Interviewer: The target is a DUF4296 domain-containing protein from Flavobacterium.

Target sequence: MKKLVIVLLLGTWLYGCQSSSVPEPENLIDEEDMVEIYYDMQVYQAIDNSMPGKLAEENIVLPESVFKKHQVTKKQFEDSDYYYAQNIKKYKKIFEEVKAKLEEQKESLKEVPQKPLPKPKS

Starting minibinder: MKSIIEKLLEELLKEDSHLDQIDIFDEAFDKYEKKAEEAEDEEERKEIIKEFIEAIRSILFNRDQ

Predicted structure:
């Protein structure tokens, strides 16, 4: 047995296996889909806060109706959310996309030209 | 053609209503980014991320803290 073989084995042990602190979920929800899910959650909650009972009239239940719309389970969402949240900067970018979608919706409602204000009478 | 959700959202936005939860998200991100930058070691950073996830889930599921 050549001593060169022993040195090579020791070298491979030093490289070791890299393990992630949080493993990727088996059914990871794509970032773009997560944006859509978070967007719907924000919209539904805003409606529920401002118009109590309106969602119930339509048989919409939070958060289950959002998960059903996107064909995901609660566990799948929570596992994906946990995975993305490990990097606060990346997670923040997902929510910046959500905010951008809301601003886009708000801007589409303001496409009507602003009317000149009436003159002050004084 | 518009869903009931789109109609209700348009009604909210026409009233210049603010979506309060978006401001709450911004506050949480600012707080926890700063806490993570100030962490002294990896163990403290892991605890900060755990707190962050709990805070975000509280907002997402409309749970009082």
């Amino acid at each position: 047995m050549k001593k060169l073989v022993i040195v090579l084995l020791l070298g491979t042990w030093l490289y070791g296996c890299q393990s992630s602190s949080v493993p990727e979920p088996e059914n990871l929800i794509d970032e773009e889909d997560m944006v859509e899910i978070y967007y719907d959650m924000q919209v539904y909650q805003a409606i529920d806060n401002s118009m109590p009972g309106k969602l119930a009239e339509e048989n919409i239940v939070l958060p289950e109706s959002v998960f059903k719309k996107h064909q995901v389970t609660k566990k799948q969402f929570e596992d994906s959310d946990y995975y993305y949240a490990q990097n606060i900067k990346k997670y923040k970018k997902i929510f910046e996309e959500v905010k951008a979608k809301l601003e886009e919706q708000k801007e589409s409602l303001k496409e009507v030209p602003q009317k000149p204000l009436p003159k002050p009478k004084s | 053609m518009k869903s009931i959700i789109e109609k209700l959202l348009e009604e909210l936005l026409k009233e210049d209503s603010h979506l309060d939860q978006i401001d709450i998200f911004d506050e949480a991100f600012d707080k926890y980014e700063k806490k993570a930058e100030e962490a002294e070691d990896e163990e403290e950073r892991k605890e900060i991320i755990k707190e962050f996830i709990e805070a975000i889930r509280s907002i997402l599921f409309n749970r009082d803290q």

All structures here are computed, so every effect on binding is a prediction rather than a measurement.

What does Ser17Ala/Ile56Met do for the binder?

Designer: The modelled interface improves, making this the reference, the design that subsequent mutations build on and are judged against. In helix 3, Met56 keeps isoleucine's contact with target Tyr91 and also reaches Phe95. Position 17 has no steady contact either way. Flexible methionine may fit those aromatic rings better, though alanine could also stabilize helix 2.

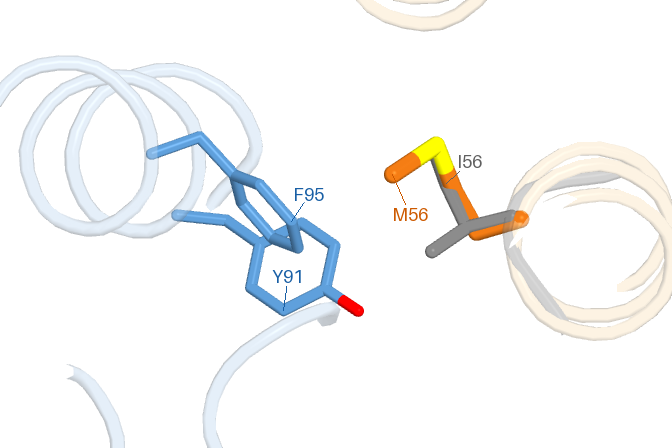
Ile56Met beside target Tyr91 and Phe95, with the old side chain gray, the new one orange and target residues blue. Throughout, dashed lines are the polar contacts of just the one model drawn; the text counts only contacts that most of the models share.

Interviewer: How does Lys14Leu/Ile53Arg fare?

Designer: The modelled interface is essentially unchanged, so the reference stays. In helix 1, Leu14 rests against target Leu109, which lysine only grazes, while Arg53 in helix 3 retains isoleucine's contacts with target Tyr82 and Ala85. Binder His18 replaces Leu19 against target Leu102, so gains and losses may cancel.

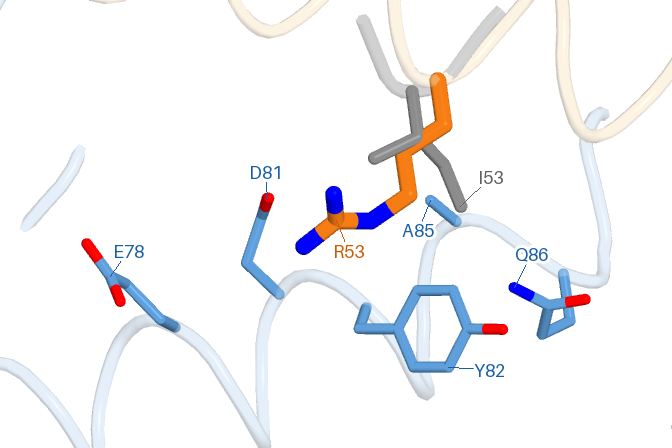
Ile53Arg near target Tyr82 and Ala85.

Interviewer: And Glu11Ala/Phe52Lys?

Designer: The modelled interface deteriorates sharply. The binder cannot be placed reliably, so its new contacts are unknown. In the reference, Glu11 just brushes target Met51, whereas Phe52 nestles among target Ala85, Ile88 and Tyr91. Putting a charge into that hydrophobic patch is the likelier cause.

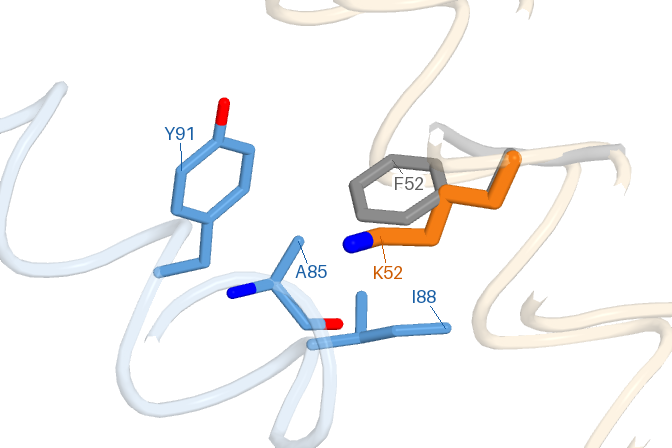
Phe52Lys laid onto the earlier pose, with target Ala85, Ile88 and Tyr91.

Interviewer: What about Gln21Ser/Phe29Tyr, both in helix 2?

Designer: The modelled interface deteriorates. Ser21 hydrogen-bonds to target Gln42, replacing glutamine's packing against Gln42 and Gln45. Tyr29 leaves target Tyr91 and Phe95 for Ile88 and Lys89, and binder Glu33 loses its salt bridge to target Lys92. The added hydroxyl may suit the aromatic site poorly.

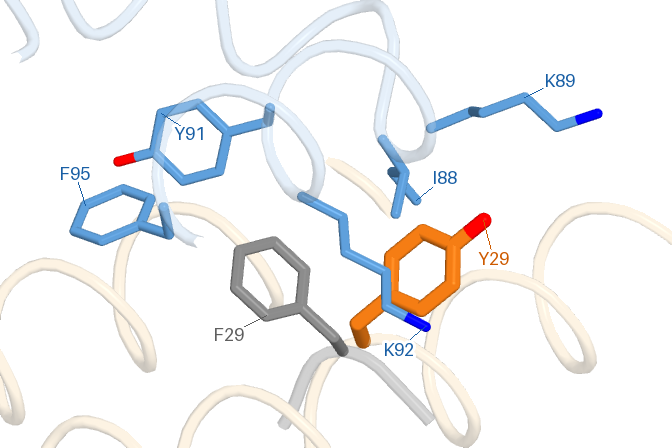
Phe29Tyr among target Ile88, Lys89, Tyr91, Lys92 and Phe95.

Interviewer: What comes of Ile22Ala/Lys46Gln/Ile53Arg?

Designer: The modelled interface holds level. Gln46 gains hydrogen bonds to target Tyr82 and Gln86, and Arg53 forms salt bridges with target Glu78 and Asp81. However, the shorter Ala22 loses target Leu102, and the binder's salt bridges to target Lys92 and Lys99 disappear, perhaps offsetting those gains.

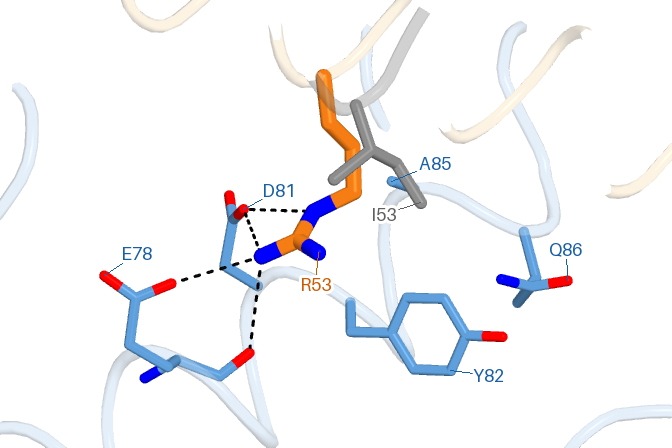
Ile53Arg with target Glu78, Asp81 and Tyr82.

Interviewer: And the round with Glu11Tyr/Phe29Leu/Ile53Arg?

Designer: Here the modelled interface deteriorates. Tyr11 lies more fully against target Met51 and Arg53 pairs with target Asp81, but Leu29 lacks phenylalanine's contact with target Tyr91. Binder Asp30 also loses its salt bridge to target Lys92. Removing the ring at 29 may outweigh the additions.

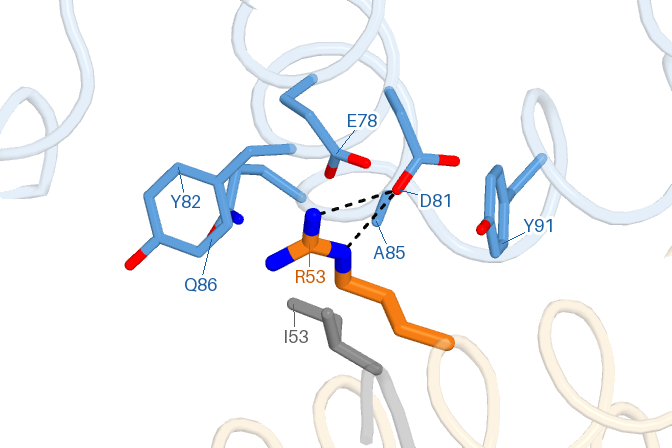
Ile53Arg alongside target Asp81, Tyr82, Ala85 and Tyr91.

Interviewer: How about Leu12Val/Gln21Val/Phe61Leu?

Designer: They leave the modelled interface about the same. Val12 exchanges target Met51 for Ser50, and Val21 only skims target Gln42. Leu61 keeps target Met41 and Pro63 but gives up Phe67 and Phe77. Smaller hydrophobic side chains seem tolerable in this combination.

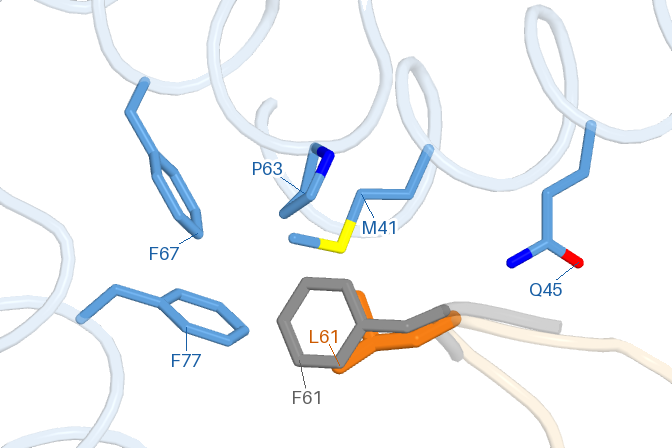
Phe61Leu near target Met41, Pro63, Phe67 and Phe77.

Interviewer: What happens with Glu33Leu/Ile53Ser/Asn62Gln?

Designer: The modelled interface deteriorates. Leu33 touches target Ile88 and Lys89 but cannot replace glutamate's salt bridge to Lys92. Little Ser53 keeps target Tyr82 and loses Ala85. Either loss could matter, despite a backbone hydrogen bond from binder loop residue Gln62 to target Gln45.

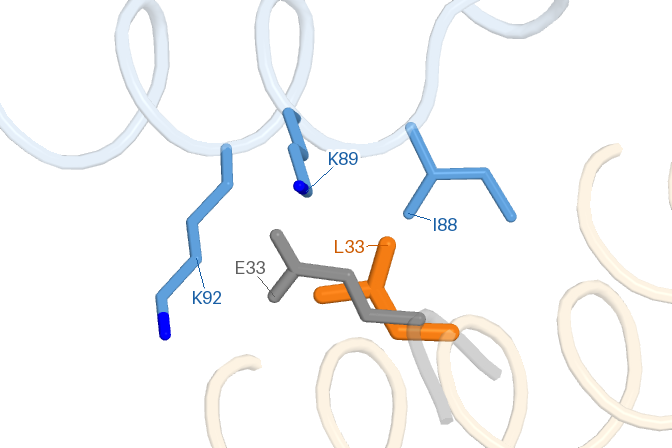
Glu33Leu beside target Ile88, Lys89 and Lys92.

Interviewer: And Leu9Thr/Lys14Leu, in helix 1?

Designer: The modelled interface improves, and this becomes the reference. Thr9 preserves the contact with target Val43, while Leu14 makes a fuller hydrophobic contact with target Leu109. Lys14Leu brings no net gain alongside Ile53Arg, so its companion appears to matter, though the contacts don't show why.

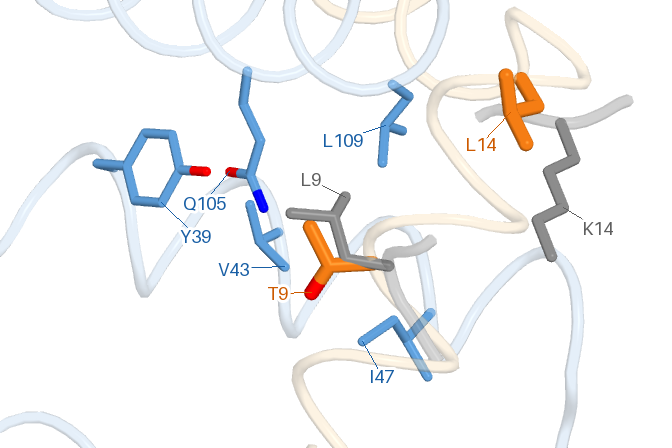
Leu9Thr/Lys14Leu with target Val43, Gln105 and Leu109.

Interviewer: What does Glu10Met/Asp26Pro/Glu33Ser do?

Designer: The modelled interface deteriorates badly. Met10 still meets target Leu109, but Pro26 and Ser33 forfeit the salt bridges to target Lys99 and Lys92, even though binder Asp23 picks up the former lysine. Proline, lacking a backbone amide hydrogen, may also distort helix 2.

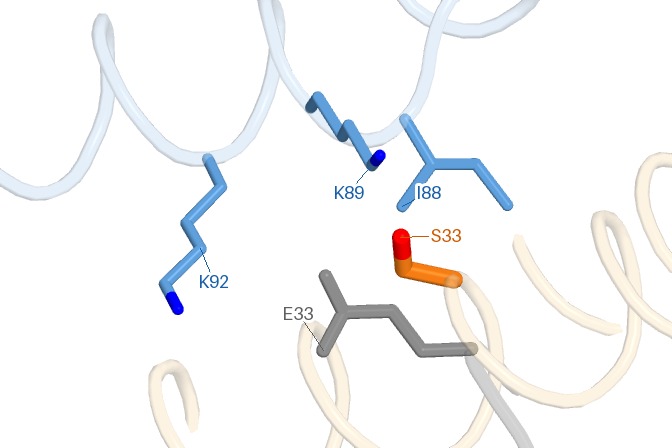
Glu33Ser near target Ile88, Lys89 and Lys92.

Interviewer: How does Asp30Glu/Leu60Val/Phe61Tyr compare?

Designer: With these, the modelled interface deteriorates. Glu30 loses aspartate's salt bridge to target Lys92. Leu60 and Phe61 normally engage a patch including target Tyr38, Met41 and Phe77, whereas their replacements merely graze target Gln45 and Pro63. Valine may be too short, and tyrosine's hydroxyl awkward to bury.

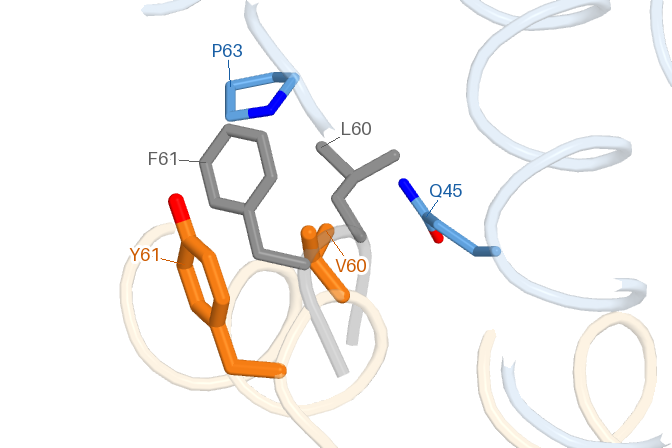
Leu60Val/Phe61Tyr by target Gln45 and Pro63, with the old binder laid onto the new pose.

Interviewer: What about Glu11Tyr/Leu12Val/Ile53Arg?

Designer: The modelled interface improves, and all three enter the reference. Tyr11 stays against target Met51, while Val12 keeps target Ala46 and trades Val43 for Ile47. Arg53 adds a hydrogen bond to target Tyr82 and contact with Gln86, and binder Arg57 pairs with target Glu78. Each mutation also appears in an earlier round without a gain, so the benefit seems to depend on context.

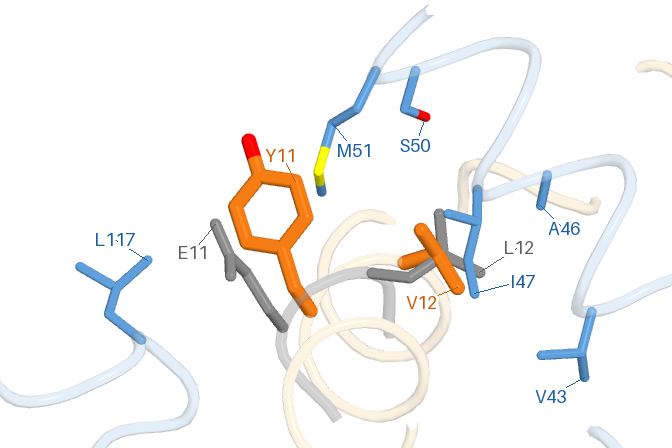
Glu11Tyr/Leu12Val among target Val43, Ala46, Ile47 and Met51.

Interviewer: And Ile22Ala/Lys46Gln on this reference?

Designer: The modelled interface deteriorates severely. Ile22 sits against target Phe95, Lys99 and Leu102, while alanine holds none of them steadily. Gln46 hydrogen-bonds to target Tyr82 and Gln86, but binder Arg53 loses its bond to that tyrosine. Lost packing and competition are plausible causes, although the pair's earlier neutral showing suggests the surrounding sequence matters.

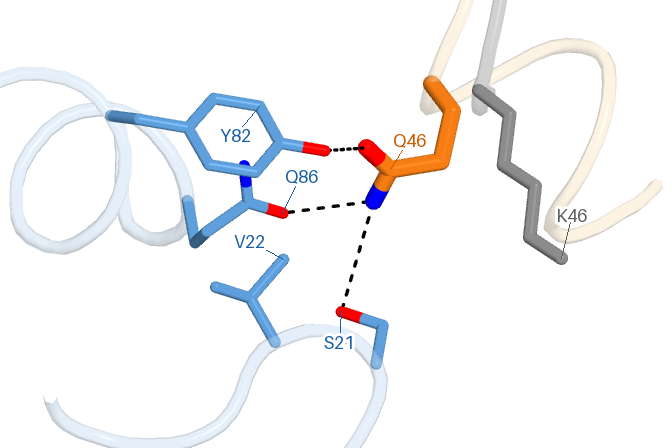
Lys46Gln near target Tyr82 and Gln86, with the old binder laid onto the new pose.

Interviewer: What follows from Ile4Pro/Lys46Gln/Phe61Leu?

Designer: The modelled interface deteriorates greatly. Pro4 still touches target Glu58 but may unsettle helix 1. Gln46 again bonds to target Tyr82 as binder Arg53 loses that bond, and Leu61 keeps target Pro63 without Met41 or Phe77. These effects cannot be separated here.

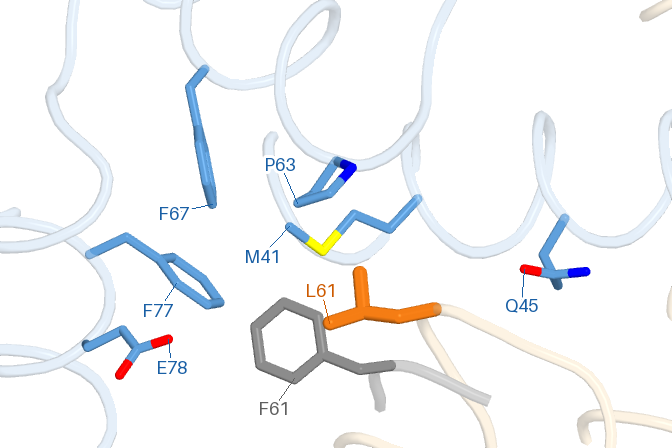
Phe61Leu beside target Met41, Pro63 and Phe77.

Interviewer: How does Gln21Val/Phe29Leu/Asn62Gly turn out?

Designer: The modelled interface deteriorates. Val21 fits more closely than glutamine, meeting target Gln42, Gln45 and Ala46, while Gly62 lets go of target Gln45. Leu29 retains target Tyr91, Lys92 and Phe95, but may fill that site less well than a flat ring.

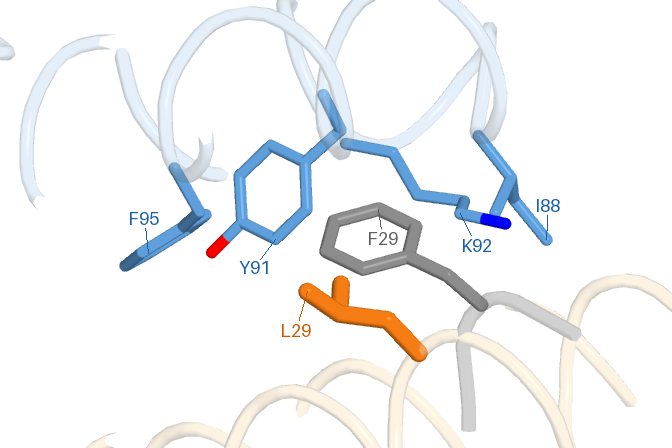
Phe29Leu with target Tyr91, Lys92 and Phe95.

Interviewer: And Ile4Pro/Ile5Val/Ile22Ala?

Designer: Again the modelled interface deteriorates. Pro4 keeps target Glu58, and Val5 keeps target Tyr44, Glu58 and Ile60. Ala22 loses all steady contact, which is the most visible cost, though proline may contribute too.

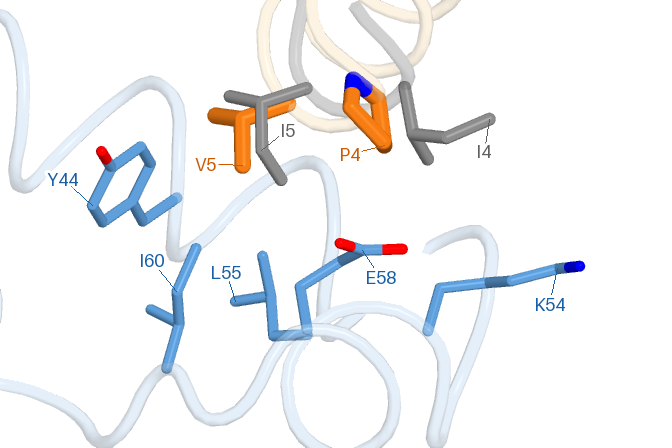
Ile4Pro/Ile5Val near target Tyr44, Glu58 and Ile60.

Interviewer: What about Gln21Val/Phe61Leu/Asn62Gly?

Designer: The modelled interface improves, giving a new reference. Val21 settles against target Gln42, Gln45 and Ala46, and Leu61 keeps target Pro63 and Phe77 while swapping Met41 for Glu78. Gly62 loses target Gln45, but the backbone of binder Ile59 now hydrogen-bonds to it, perhaps helped by glycine's flexibility. Since Gln21Val/Asn62Gly loses ground when combined with Phe29Leu, leucine apparently suits position 61 better than 29.

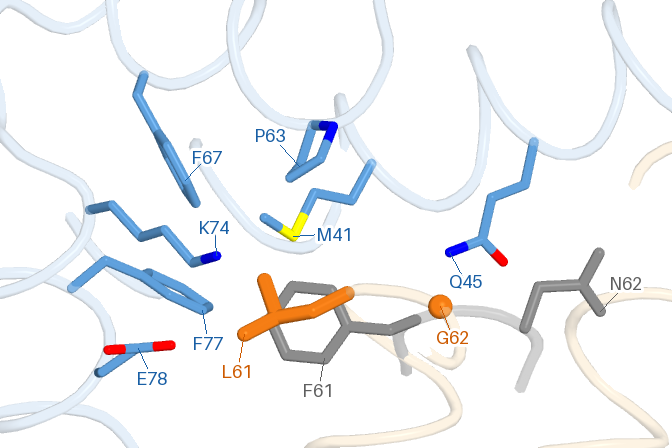
Phe61Leu/Asn62Gly among target Gln45, Pro63, Phe77 and Glu78.

Interviewer: What is the effect of Phe25Trp/Leu61Gln/Asp64Ser?

Designer: The modelled interface deteriorates steeply. Trp25 keeps target Gln42 and Phe95, and loop position 64 has no steady contact either way. Gln61 abandons target Pro63 and Phe77, and binder Ile59 loses its hydrogen bond. A polar amide probably suits that hydrophobic patch poorly, though tryptophan's bulk could also hurt.

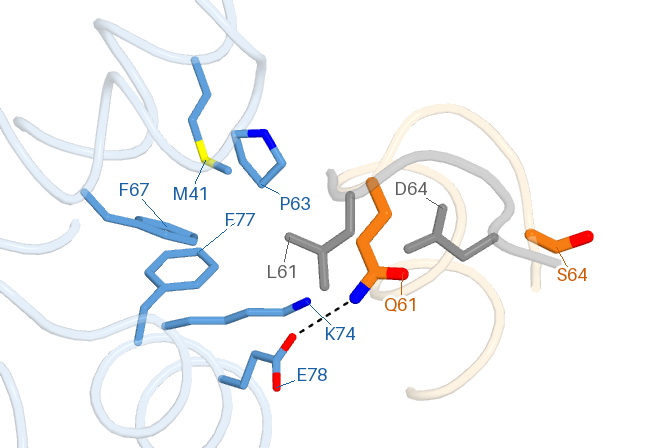
Leu61Gln/Asp64Ser with target Pro63, Phe77 and Glu78.

Interviewer: And Ile4Pro/His18Ala/Phe29Leu?

Designer: The modelled interface deteriorates by a wide margin. Pro4 loses target Lys54, and Ala18 scarcely reaches target Leu102, which binder Leu19 takes over. Leu29 keeps the same neighbours without the ring. Every round containing Pro4 or Leu29 goes backwards, but neither is tested alone.

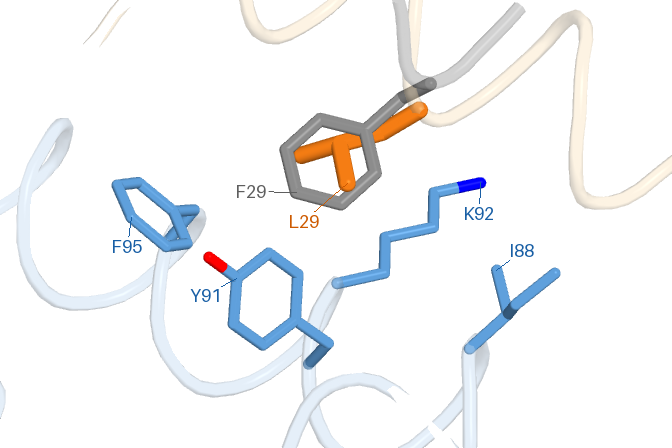
Phe29Leu beside target Ile88, Tyr91, Lys92 and Phe95.

Interviewer: Which design comes out best overall?

Designer: The one carrying Leu9Thr/Glu11Tyr/Leu12Val/Lys14Leu/Ser17Ala/Gln21Val/Ile53Arg/Ile56Met/Phe61Leu/Asn62Gly. Its modelled interface improves greatly on the start and is predicted with confidence.

Final sequence: MKSIIEKLTEYVLLEDAHLDVIDIFDEAFDKYEKKAEEAEDEEERKEIIKEFREAMRSILLGRDQ

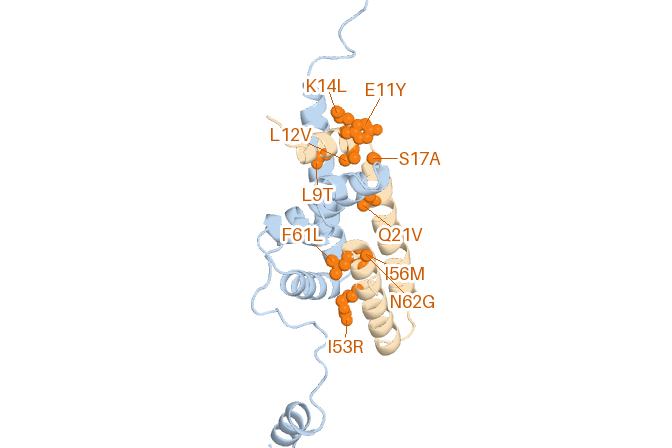
The whole final complex, with the target pale blue, the binder pale orange and side chains that differ from the start as orange spheres.

Interviewer: So what does this target want from a binder?

Designer: The predictions favor a broad hydrophobic face across three helices, though grouped mutations make individual preferences inferences. At its centre, binder Phe25, Phe29, Phe52 and Met56 cover the region around target Tyr91 and Phe95, with binder Ile22 reaching target Leu102. Helix 1 offers Leu8, Tyr11 and Val12 to the patch around target Ile47 and Met51, and Leu13 and Leu14 to target Leu109. Binder Val21 fits beside target Ala46, while positions 60 and 61 favor sizeable nonpolar side chains against target Tyr38, Met41, Pro63 and Phe77.

Around that face, the predictions favor complementary polar groups: binder Asp16, Asp26 and Glu33 opposite target Lys106, Lys99 and Lys92, and binder Arg53 and Arg57 meeting target Tyr82 and Glu78. They disfavor designs with proline in the binder's helices, lysine at 52, polar groups at 61, or replacements for Phe29 or Glu33, and usually those that shorten Ile22. Extra hydrogen bonds do not reliably make up for lost packing.